# Changes to a minibinder against a TetR family regulator

The target was a TetR family transcriptional regulator C-terminal domain-containing protein from Mycetocola saprophilus, possibly represented by a single domain.

Target sequence: MQRCPLPHCLQNLFTLTAEVQTDSLRDTGAITGCLFGNLALEMRGQDEVIRDRLQVIFEEQLDLIEAALTQAVQTGDLAPSLVPARDTARALVAQLEGLVLFAKVFNDPAQLDRLWITSLNILGTTGAAPVTPATPEVGTPAS

Starting 72-residue binder: GRVRYRVSTDPADVRAYSPERYQRFEPNAKLLRNTPAEAFYYAITPADTLRVVQITRRGGRPRVERADIPLN

The two are predicted to dock like this:
């Protein structure tokens, strides 16, 4: 994970996310959403210990994506941007969580088919050139 | 430590993590939702781990989703 090139990092995260939700639909008839996102919404910030652990989980994911973005700029795979890399990482994770929420609300895994194109749009608005995925691969540890 | 994430449709796992059975071992578990269609709870285990559990019992095959999050 820590040494994941940006296309592999995002592809692994998106593929795993889509598989979990599709498996839930197949098994139970319902898309259940992100376990940690669901916990966050139920807690509404009212349990400090749980909130602090959720913050760490999401911060670690942001750290990984930020590092992959920074590396992609350094290697020339992504154009430099005026937007800080961490803000781009936040946008990528937020759209992932939002599409999972829509998949849950509509009970429709097709909402998740757009994870890649939405991410490319975010990357395009933060830089001059879109990121071209090099190879599909798995890299996100279990969360 | 690392977050551990698991999914199971094995009826033994679904039963073992049902809130009624699980609370025999961890009576301080916090129930966020417990309906015929869904159970959702968390607990701090003796191994200093935050355990989050969601069970979906709608049609088809019941499914348990569990994460163990080390506190240190």
């Amino acid at each position: 994970m820590q040494r994941c090139p940006l296309p592999h990092c995002l592809q692994n995260l998106f593929t795993l996310t889509a598989e979990v939700q599709t498996d839930s639909l197949r098994d139970t008839g319902a898309i259940t959403g992100c376990l940690f996102g669901n916990l966050a919404l139920e807690m509404r910030g009212q349990d400090e210990v749980i909130r602090d652990r959720l913050q760490v989980i999401f911060e670690e994911q942001l750290d990984l994506i930020e590092a992959a973005l920074t590396q992609a700029v350094q290697t020339g795979d992504l154009a430099p941007s005026l937007v800080p890399a961490r803000d781009t990482a936040r946008a990528l994770v937020a759209q992932l969580e939002g599409l999972v929420l829509f998949a849950k609300v509509f009970n429709d895994p097709a909402q998740l088919d757009r994870l890649w194109i939405t991410s490319l749009n975010i990357l395009g608005t933060t830089g001059a050139a879109p990121v071209t995925p090099a190879t599909p691969e798995v890299g996100t540890p279990a969360s | 430590g690392r977050v551990r994430y698991r999914v199971s449709t094995d009826p033994a796992d679904v039963r073992a993590y049902s809130p009624e059975r699980y609370q025999r071992f961890e009576p301080n578990a916090k129930l966020l939702r417990n309906t015929p269609a869904e159970a959702f709870y968390y607990a701090i285990t003796p191994a200093d781990t935050l355990r989050v559990v969601q069970i979906t019992r709608r049609g088809g095959r019941p499914r348990v989703e569990r994460a163990d999050i080390p506190l240190n």

The site was mostly helical. It combined hydrophobic target residues (V20, L35, F36, L39, M43, I50, L54, I57) with polar and charged ones (D27, T28, T32, N38, E42, D47, R53). All structures and effects came from comparing computed models, and none was measured. Each variant was built from and compared with the incumbent, the best design so far.

## V3I, R58S, A67G, L71A

In the starting binder, V3 (strand 1) lay against target I57 and A67 (strand 5) against target F36. Loop residues R58 and L71 met target A30 and R53, respectively.

The variant ranked better and became the incumbent. The new side chains made little contact, but binder L32, Y42 and I44 gained packing on target E42, L39 and I50, respectively. Hydrogen bonds to target D47 and R53 were lost. The sheet may have settled differently, though no single change could be credited.

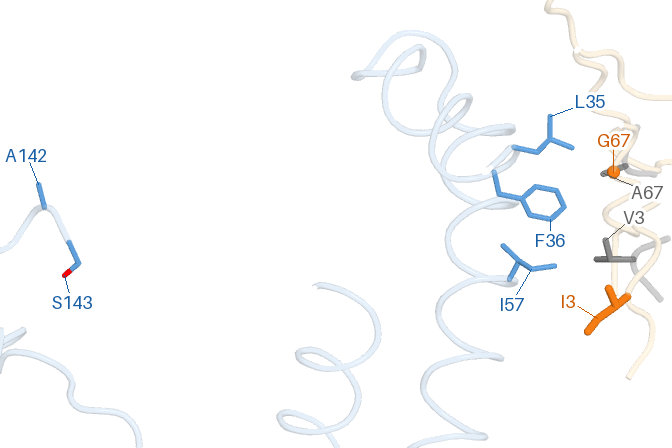
V3I and A67G near target L35, F36 and I57, with old side chains gray, new ones orange and target residues blue. The close-ups each come from a single predicted structure, whose polar contacts are dashed; a bond that most other predictions lack is treated as absent in the text.

## R33P, I44P, Q54T, R61K

Binder R33 (strand 2) formed a salt bridge with target E42, and I44 (strand 3) touched target I50. Q54 (strand 4) hydrogen-bonded to target N38, and the R61 loop backbone to target D27.

This set came out far behind in the prediction, without a reliable pose. Proline lacks a backbone amide hydrogen, so both strands may have been disrupted.

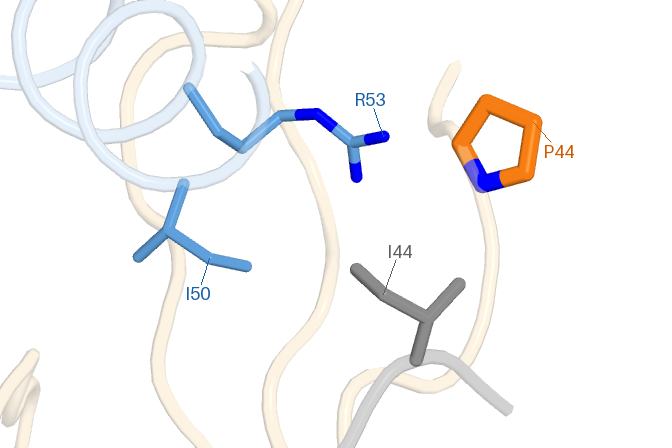
I44P overlaid on the incumbent's pose, near target I50 and R53.

## I3V, F40V, D48G, A71L

Binder F40 (strand 3) covered target N38, L39 and E42, while D48 (strand 4) formed a salt bridge with target R53. A71 grazed that arginine, and I3 had no stable partner.

The variant ranked worse. V3 and L71 regained packing, but V40 lost contact, G48 kept only a backbone hydrogen bond, and Q54 released target N38. Losing the ring and the charge pair probably outweighed the gains.

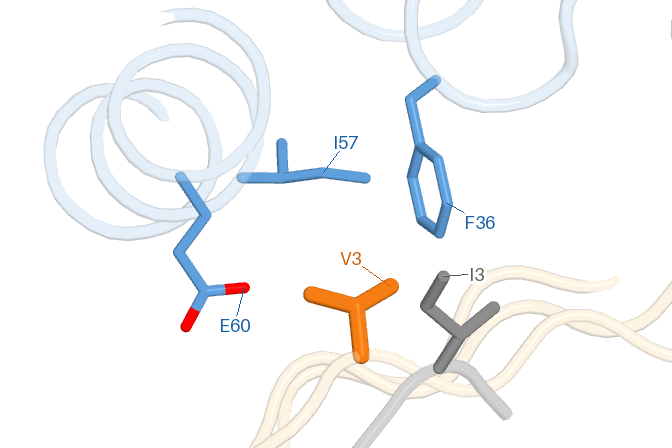
I3V beside target F36, I57 and E60.

## R33L, F40Y, V52S, A71R

Binder V52 (strand 4) rested on target L35 and L39. Also replaced were R33, paired with target E42, the neighboring F40 ring, and A71 near target R53.

The changes were predicted to impair binding greatly. Y40 kept its packing and added hydrogen bonds to the target backbone. However, L33 lost the salt bridge, S52 scarcely reached the leucines, and R71 put positive charge beside target R53, all plausible costs.

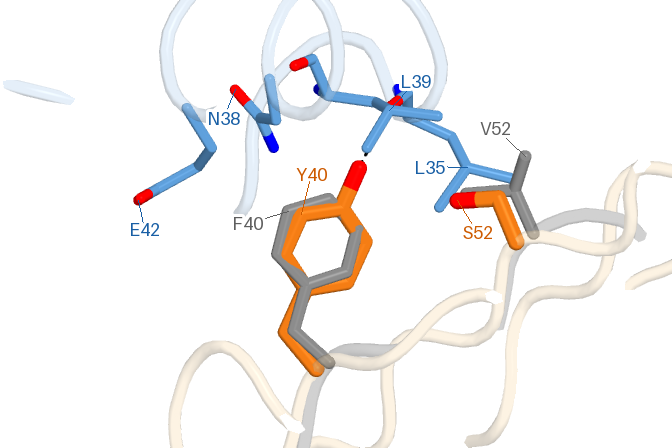
F40Y and V52S with target L35, N38, L39 and E42.

## Y5L, L32G, I44V, L50T

Binder Y5 (strand 1) contacted target V20 and L35, and L32 (strand 2) target E42. I44 and L50 (strand 4) shared target I50, with L50 also reaching target R53.

The variant ranked far worse and had no dependable pose. Every replacement was smaller, which probably removed too much nonpolar surface.

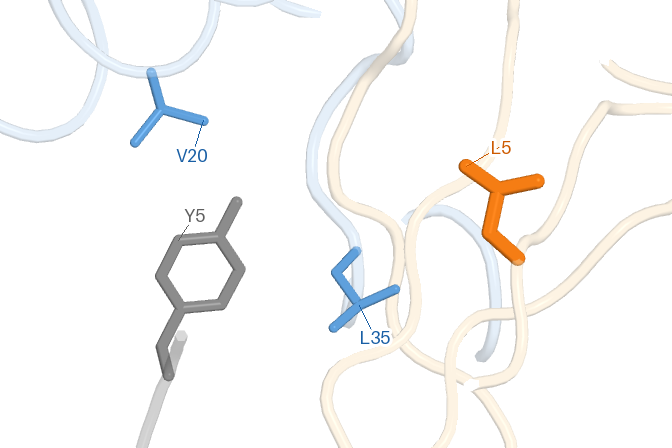
Y5L overlaid on the incumbent's pose, near target V20 and L35.

## F40W, G59N, R63M, R66D

Binder R63 (strand 5) formed a salt bridge with target D27, hydrogen-bonded to the target V20 backbone and lay along target S24 and T28. F40 covered target L39, while G59 (loop) and R66 (strand 5) brushed target T28 and L35, respectively.

The result fell far behind, and its placement was uncertain. Methionine could not reproduce arginine's polar bonds, and tryptophan may have been too bulky.

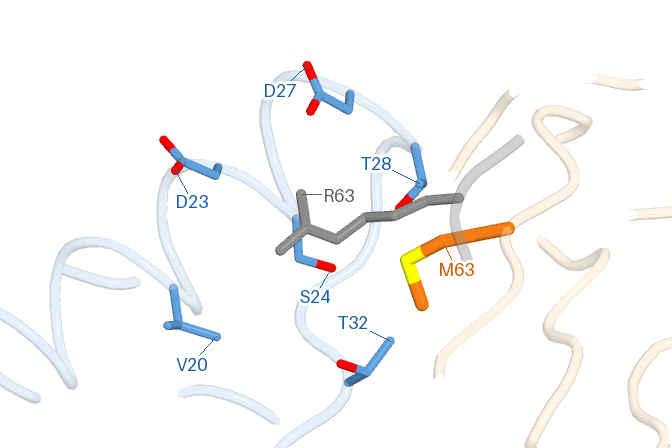
R63M with target V20, D23, S24, D27, T28 and T32.

## L50I, V52Q, R63D, G67M

Binder L50 and V52 supplied strand 4's hydrophobic contacts. R63 paired with target D27, and G67 skimmed target L35 and F36.

Binding was predicted to be much impaired, with no trustworthy pose. D63 would face another acid, and Q52 would bring a polar amide onto leucines.

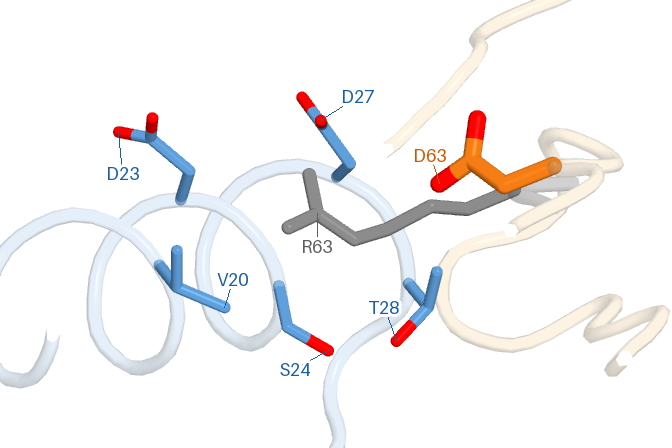
R63D overlaid on the incumbent's pose, near target V20, S24, D27 and T28.

## Y42R, Q54K, R66I, G67Y

Binder Y42 (strand 3) spanned target L39, M43 and I50, and Q54 bonded to target N38. R66 and G67 lay loosely by target L35.

This variant ranked far worse, and the model could not place it reliably. Charge replacing a ring on a hydrophobic patch was one likely cause, and crowding at position 67 another.

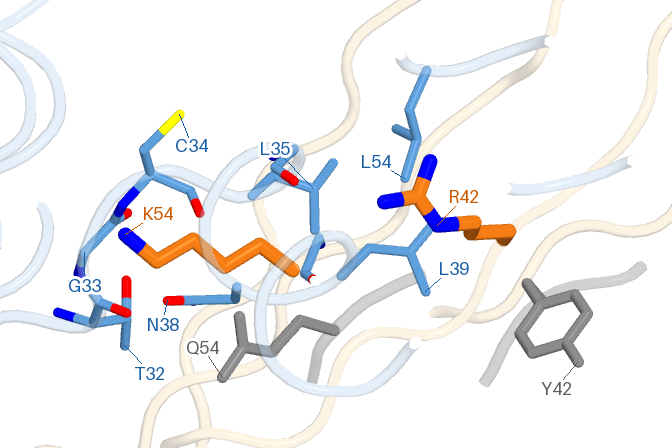
Y42R and Q54K overlaid on the incumbent's pose, near target L35, N38 and L39.

## E65F, G67Y, P70W, A71Y

Binder E65 (strand 5) hydrogen-bonded to target T32. G67 lightly touched target L35 and F36, as P70 and A71 did target R53.

The aromatic set came out far behind, lacking a credible pose. The rings may not have fitted, and F65 could not keep the hydrogen bond.

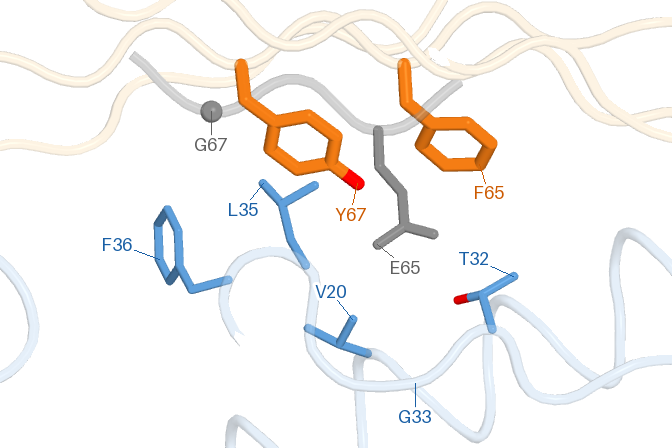
E65F and G67Y with target T32, L35 and F36.

## Y42R, D48E, S58R, R61E

Binder Y42 covered target M43 and its neighbors, and D48 paired with target R53. Loop residues S58 and R61 adjoined target T28 and D27, respectively.

The variant ranked far worse, with its pose unresolved. Besides the loss of the tyrosine, E61 may have been repelled by target D27.

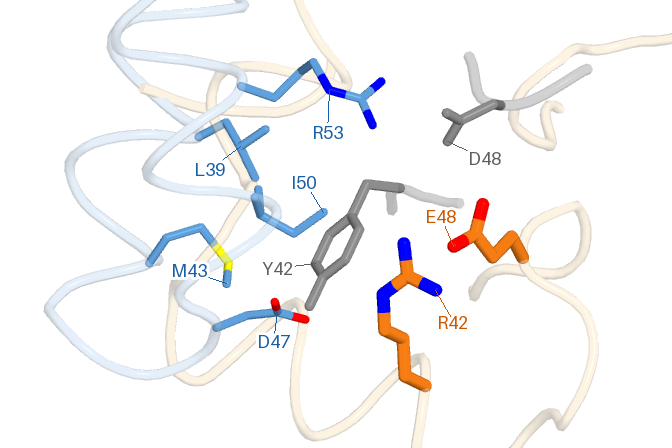
Y42R and D48E overlaid on the incumbent's pose, near target L39, M43, D47, I50 and R53.

## Y42R, Q54K, R61K, P62Q

Binder Y42, Q54 and R61 engaged target L39, N38 and D27, respectively. P62, in the loop, had no regular contact.

Predicted binding was greatly impaired. R42 formed a salt bridge with target D47 but left target L39 and M43, and K54 approached the like-charged target K104. Binder L32 and I44 also lost packing. The new charge pair apparently could not compensate.

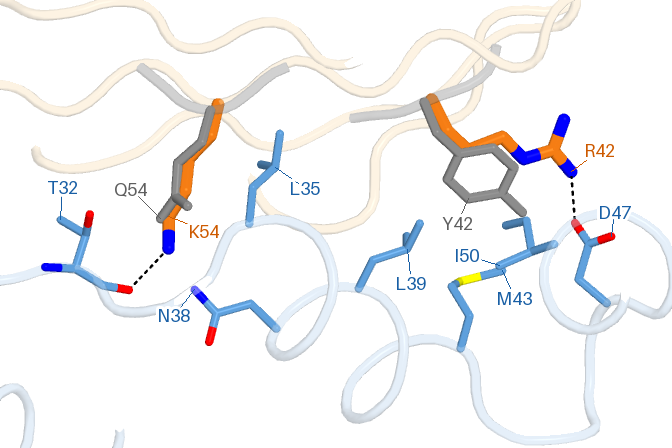
Y42R and Q54K with target N38, L39, M43, D47 and I50.

## R15E, R33P, F40V, R66V

Binder R33 and F40 both engaged target E42. R66 grazed target L35, and R15 (helix 1) made no steady contact.

The variant finished far behind. P33 hardly reached target E42 and V40 lost contact, although Q54 gained contacts with target T32 and L35. The missing salt bridge and ring were the likeliest causes.

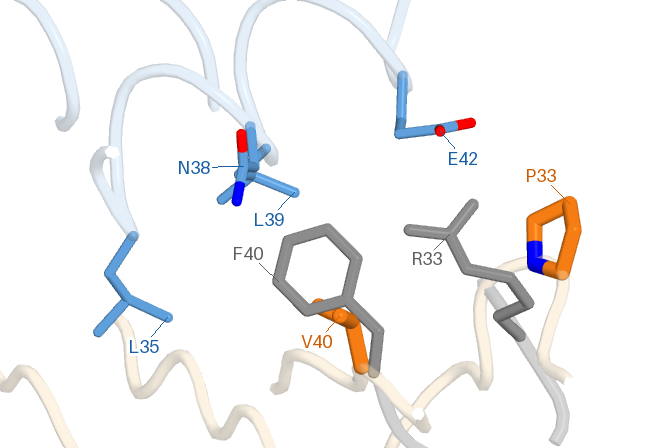
F40V and R33P with target L35, N38, L39 and E42.

## I44F, V52T, R61K, R66H

Binder I44 met target I50, V52 target L35 and L39, and R61 target D27. R66 was marginal, near target L35.

The prediction came out about level, so the incumbent stayed. T52, shaped like valine, held both leucines, and K61 kept the backbone bond. F44 added target V49, perhaps offsetting the contacts that binder Y5 and Y42 lost with target V20 and M43.

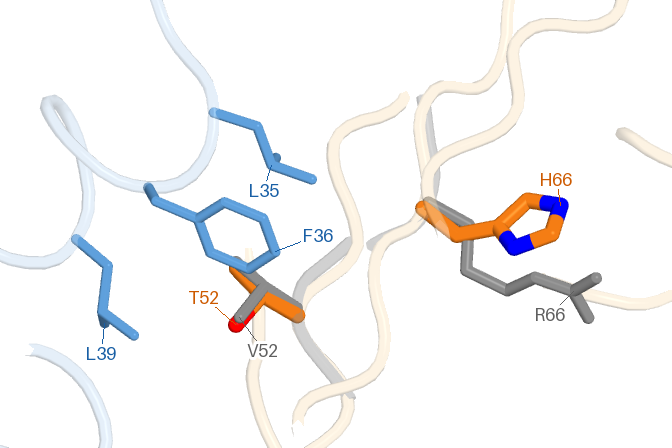
V52T and R66H with target L35, F36 and L39.

## V52I, R61K, R66K, P70N

Binder V52 sat on the target's L35 and L39, and R61 bonded through its backbone to target D27. R66 and P70 only brushed target L35 and R53, respectively.

The changes were predicted to improve binding, and the variant became the incumbent. I52 extended to target F36, and K61 traded the backbone bond for a salt bridge with target D27. Binder Y5 gained target F36, and I69 gained target V56. Fuller hydrophobic packing was a plausible reason, since K61 had also appeared in variants that did not improve.

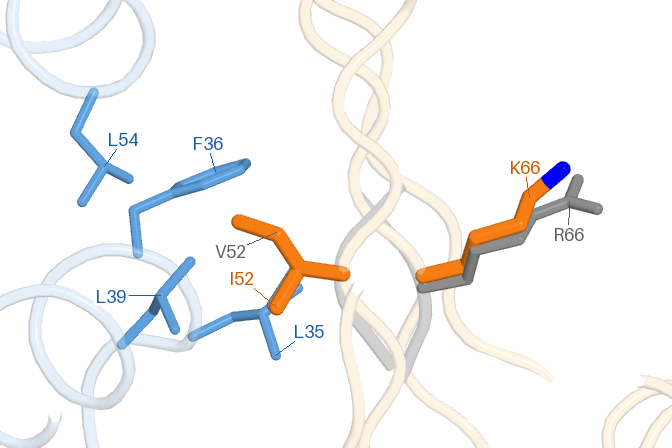
V52I and R66K with target L35, F36, L39 and L54.

## R4N, Q54E, S58G, R63F

Binder Q54 bonded to target N38, and R63 to target V20 and D27. R4 (strand 1) and S58 skimmed target F36 and T28, respectively.

The variant ranked far worse. N4, G58 and F63 had no stable contacts, E54 lost the hydrogen bond, and K61 lost packing on target D27. Removing arginine 63 probably loosened this end of the interface.

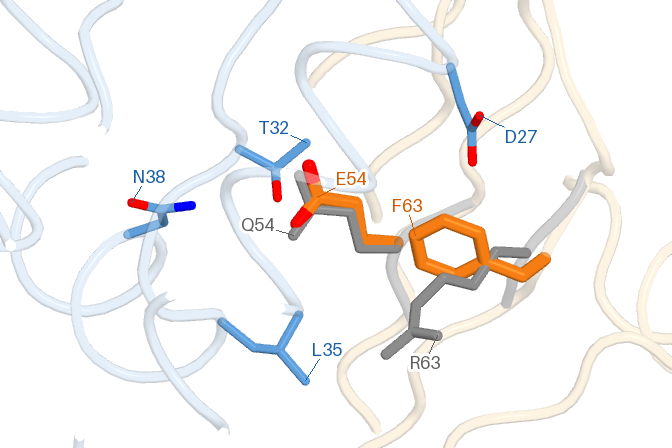
R63F and Q54E near target D27, T32, L35 and N38, with the old binder overlaid on the new pose.

## F40V, I44P, I52V, E65V

Binder F40 and I52 shared target L39, I44 touched target I50, and E65 contacted target T32 and L35.

This set came out far behind, without a reliable pose. Valine at 52 had been tolerated earlier, so the lost ring, strand proline and lost hydrogen bond were likelier causes.

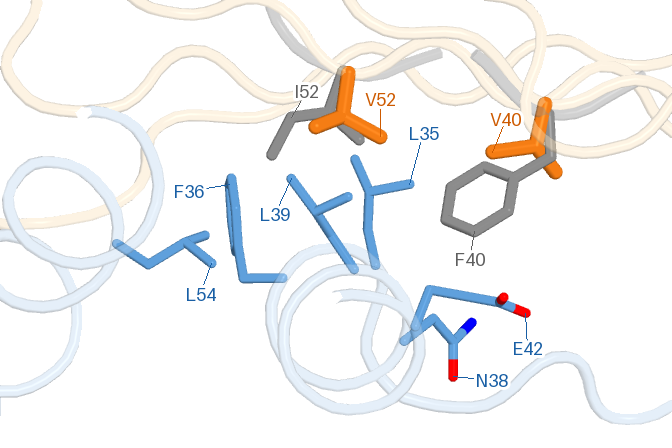
I52V and F40V overlaid on the incumbent's pose, near target L35, F36, N38, L39 and E42.

## What the predictions favored

The best design carried V3I, R58S, A67G and L71A, followed by V52I, R61K, R66K and P70N. It ranked far better than the start, with a confidently predicted interface.

Final sequence: GRIRYRVSTDPADVRAYSPERYQRFEPNAKLLRNTPAEAFYYAITPADTLRIVQITRSGGKPRVEKGDINAN

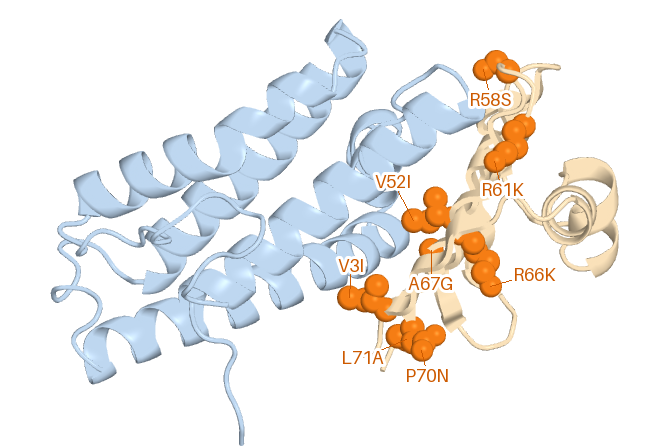
The final complex, with the target pale blue, the binder pale orange and changed side chains as orange spheres.

Because changes came in groups, these preferences were inferred. The predictions favored a hydrophobic sheet face: binder Y5, F40, Y42 and I52 over target L35, F36 and L39, with I44 and L50 on target I50, and I3 and I69 on target V56 and I57. Positions 40 and 42 suited their original rings, and position 52 a branched side chain, with isoleucine reaching furthest.

Around that face they favored complementary charge: binder R33 opposite target E42, D48 opposite target R53, and K61 and R63 opposite target D27. Binder Q54 and E65 supplied hydrogen bonds to target N38 and T32.

The predictions disfavored strand prolines at 33 and 44, bulky residues at 67, shrinking the main packing side chains, like charges in close approach, and replacing binder F40, Y42, Q54 or R63.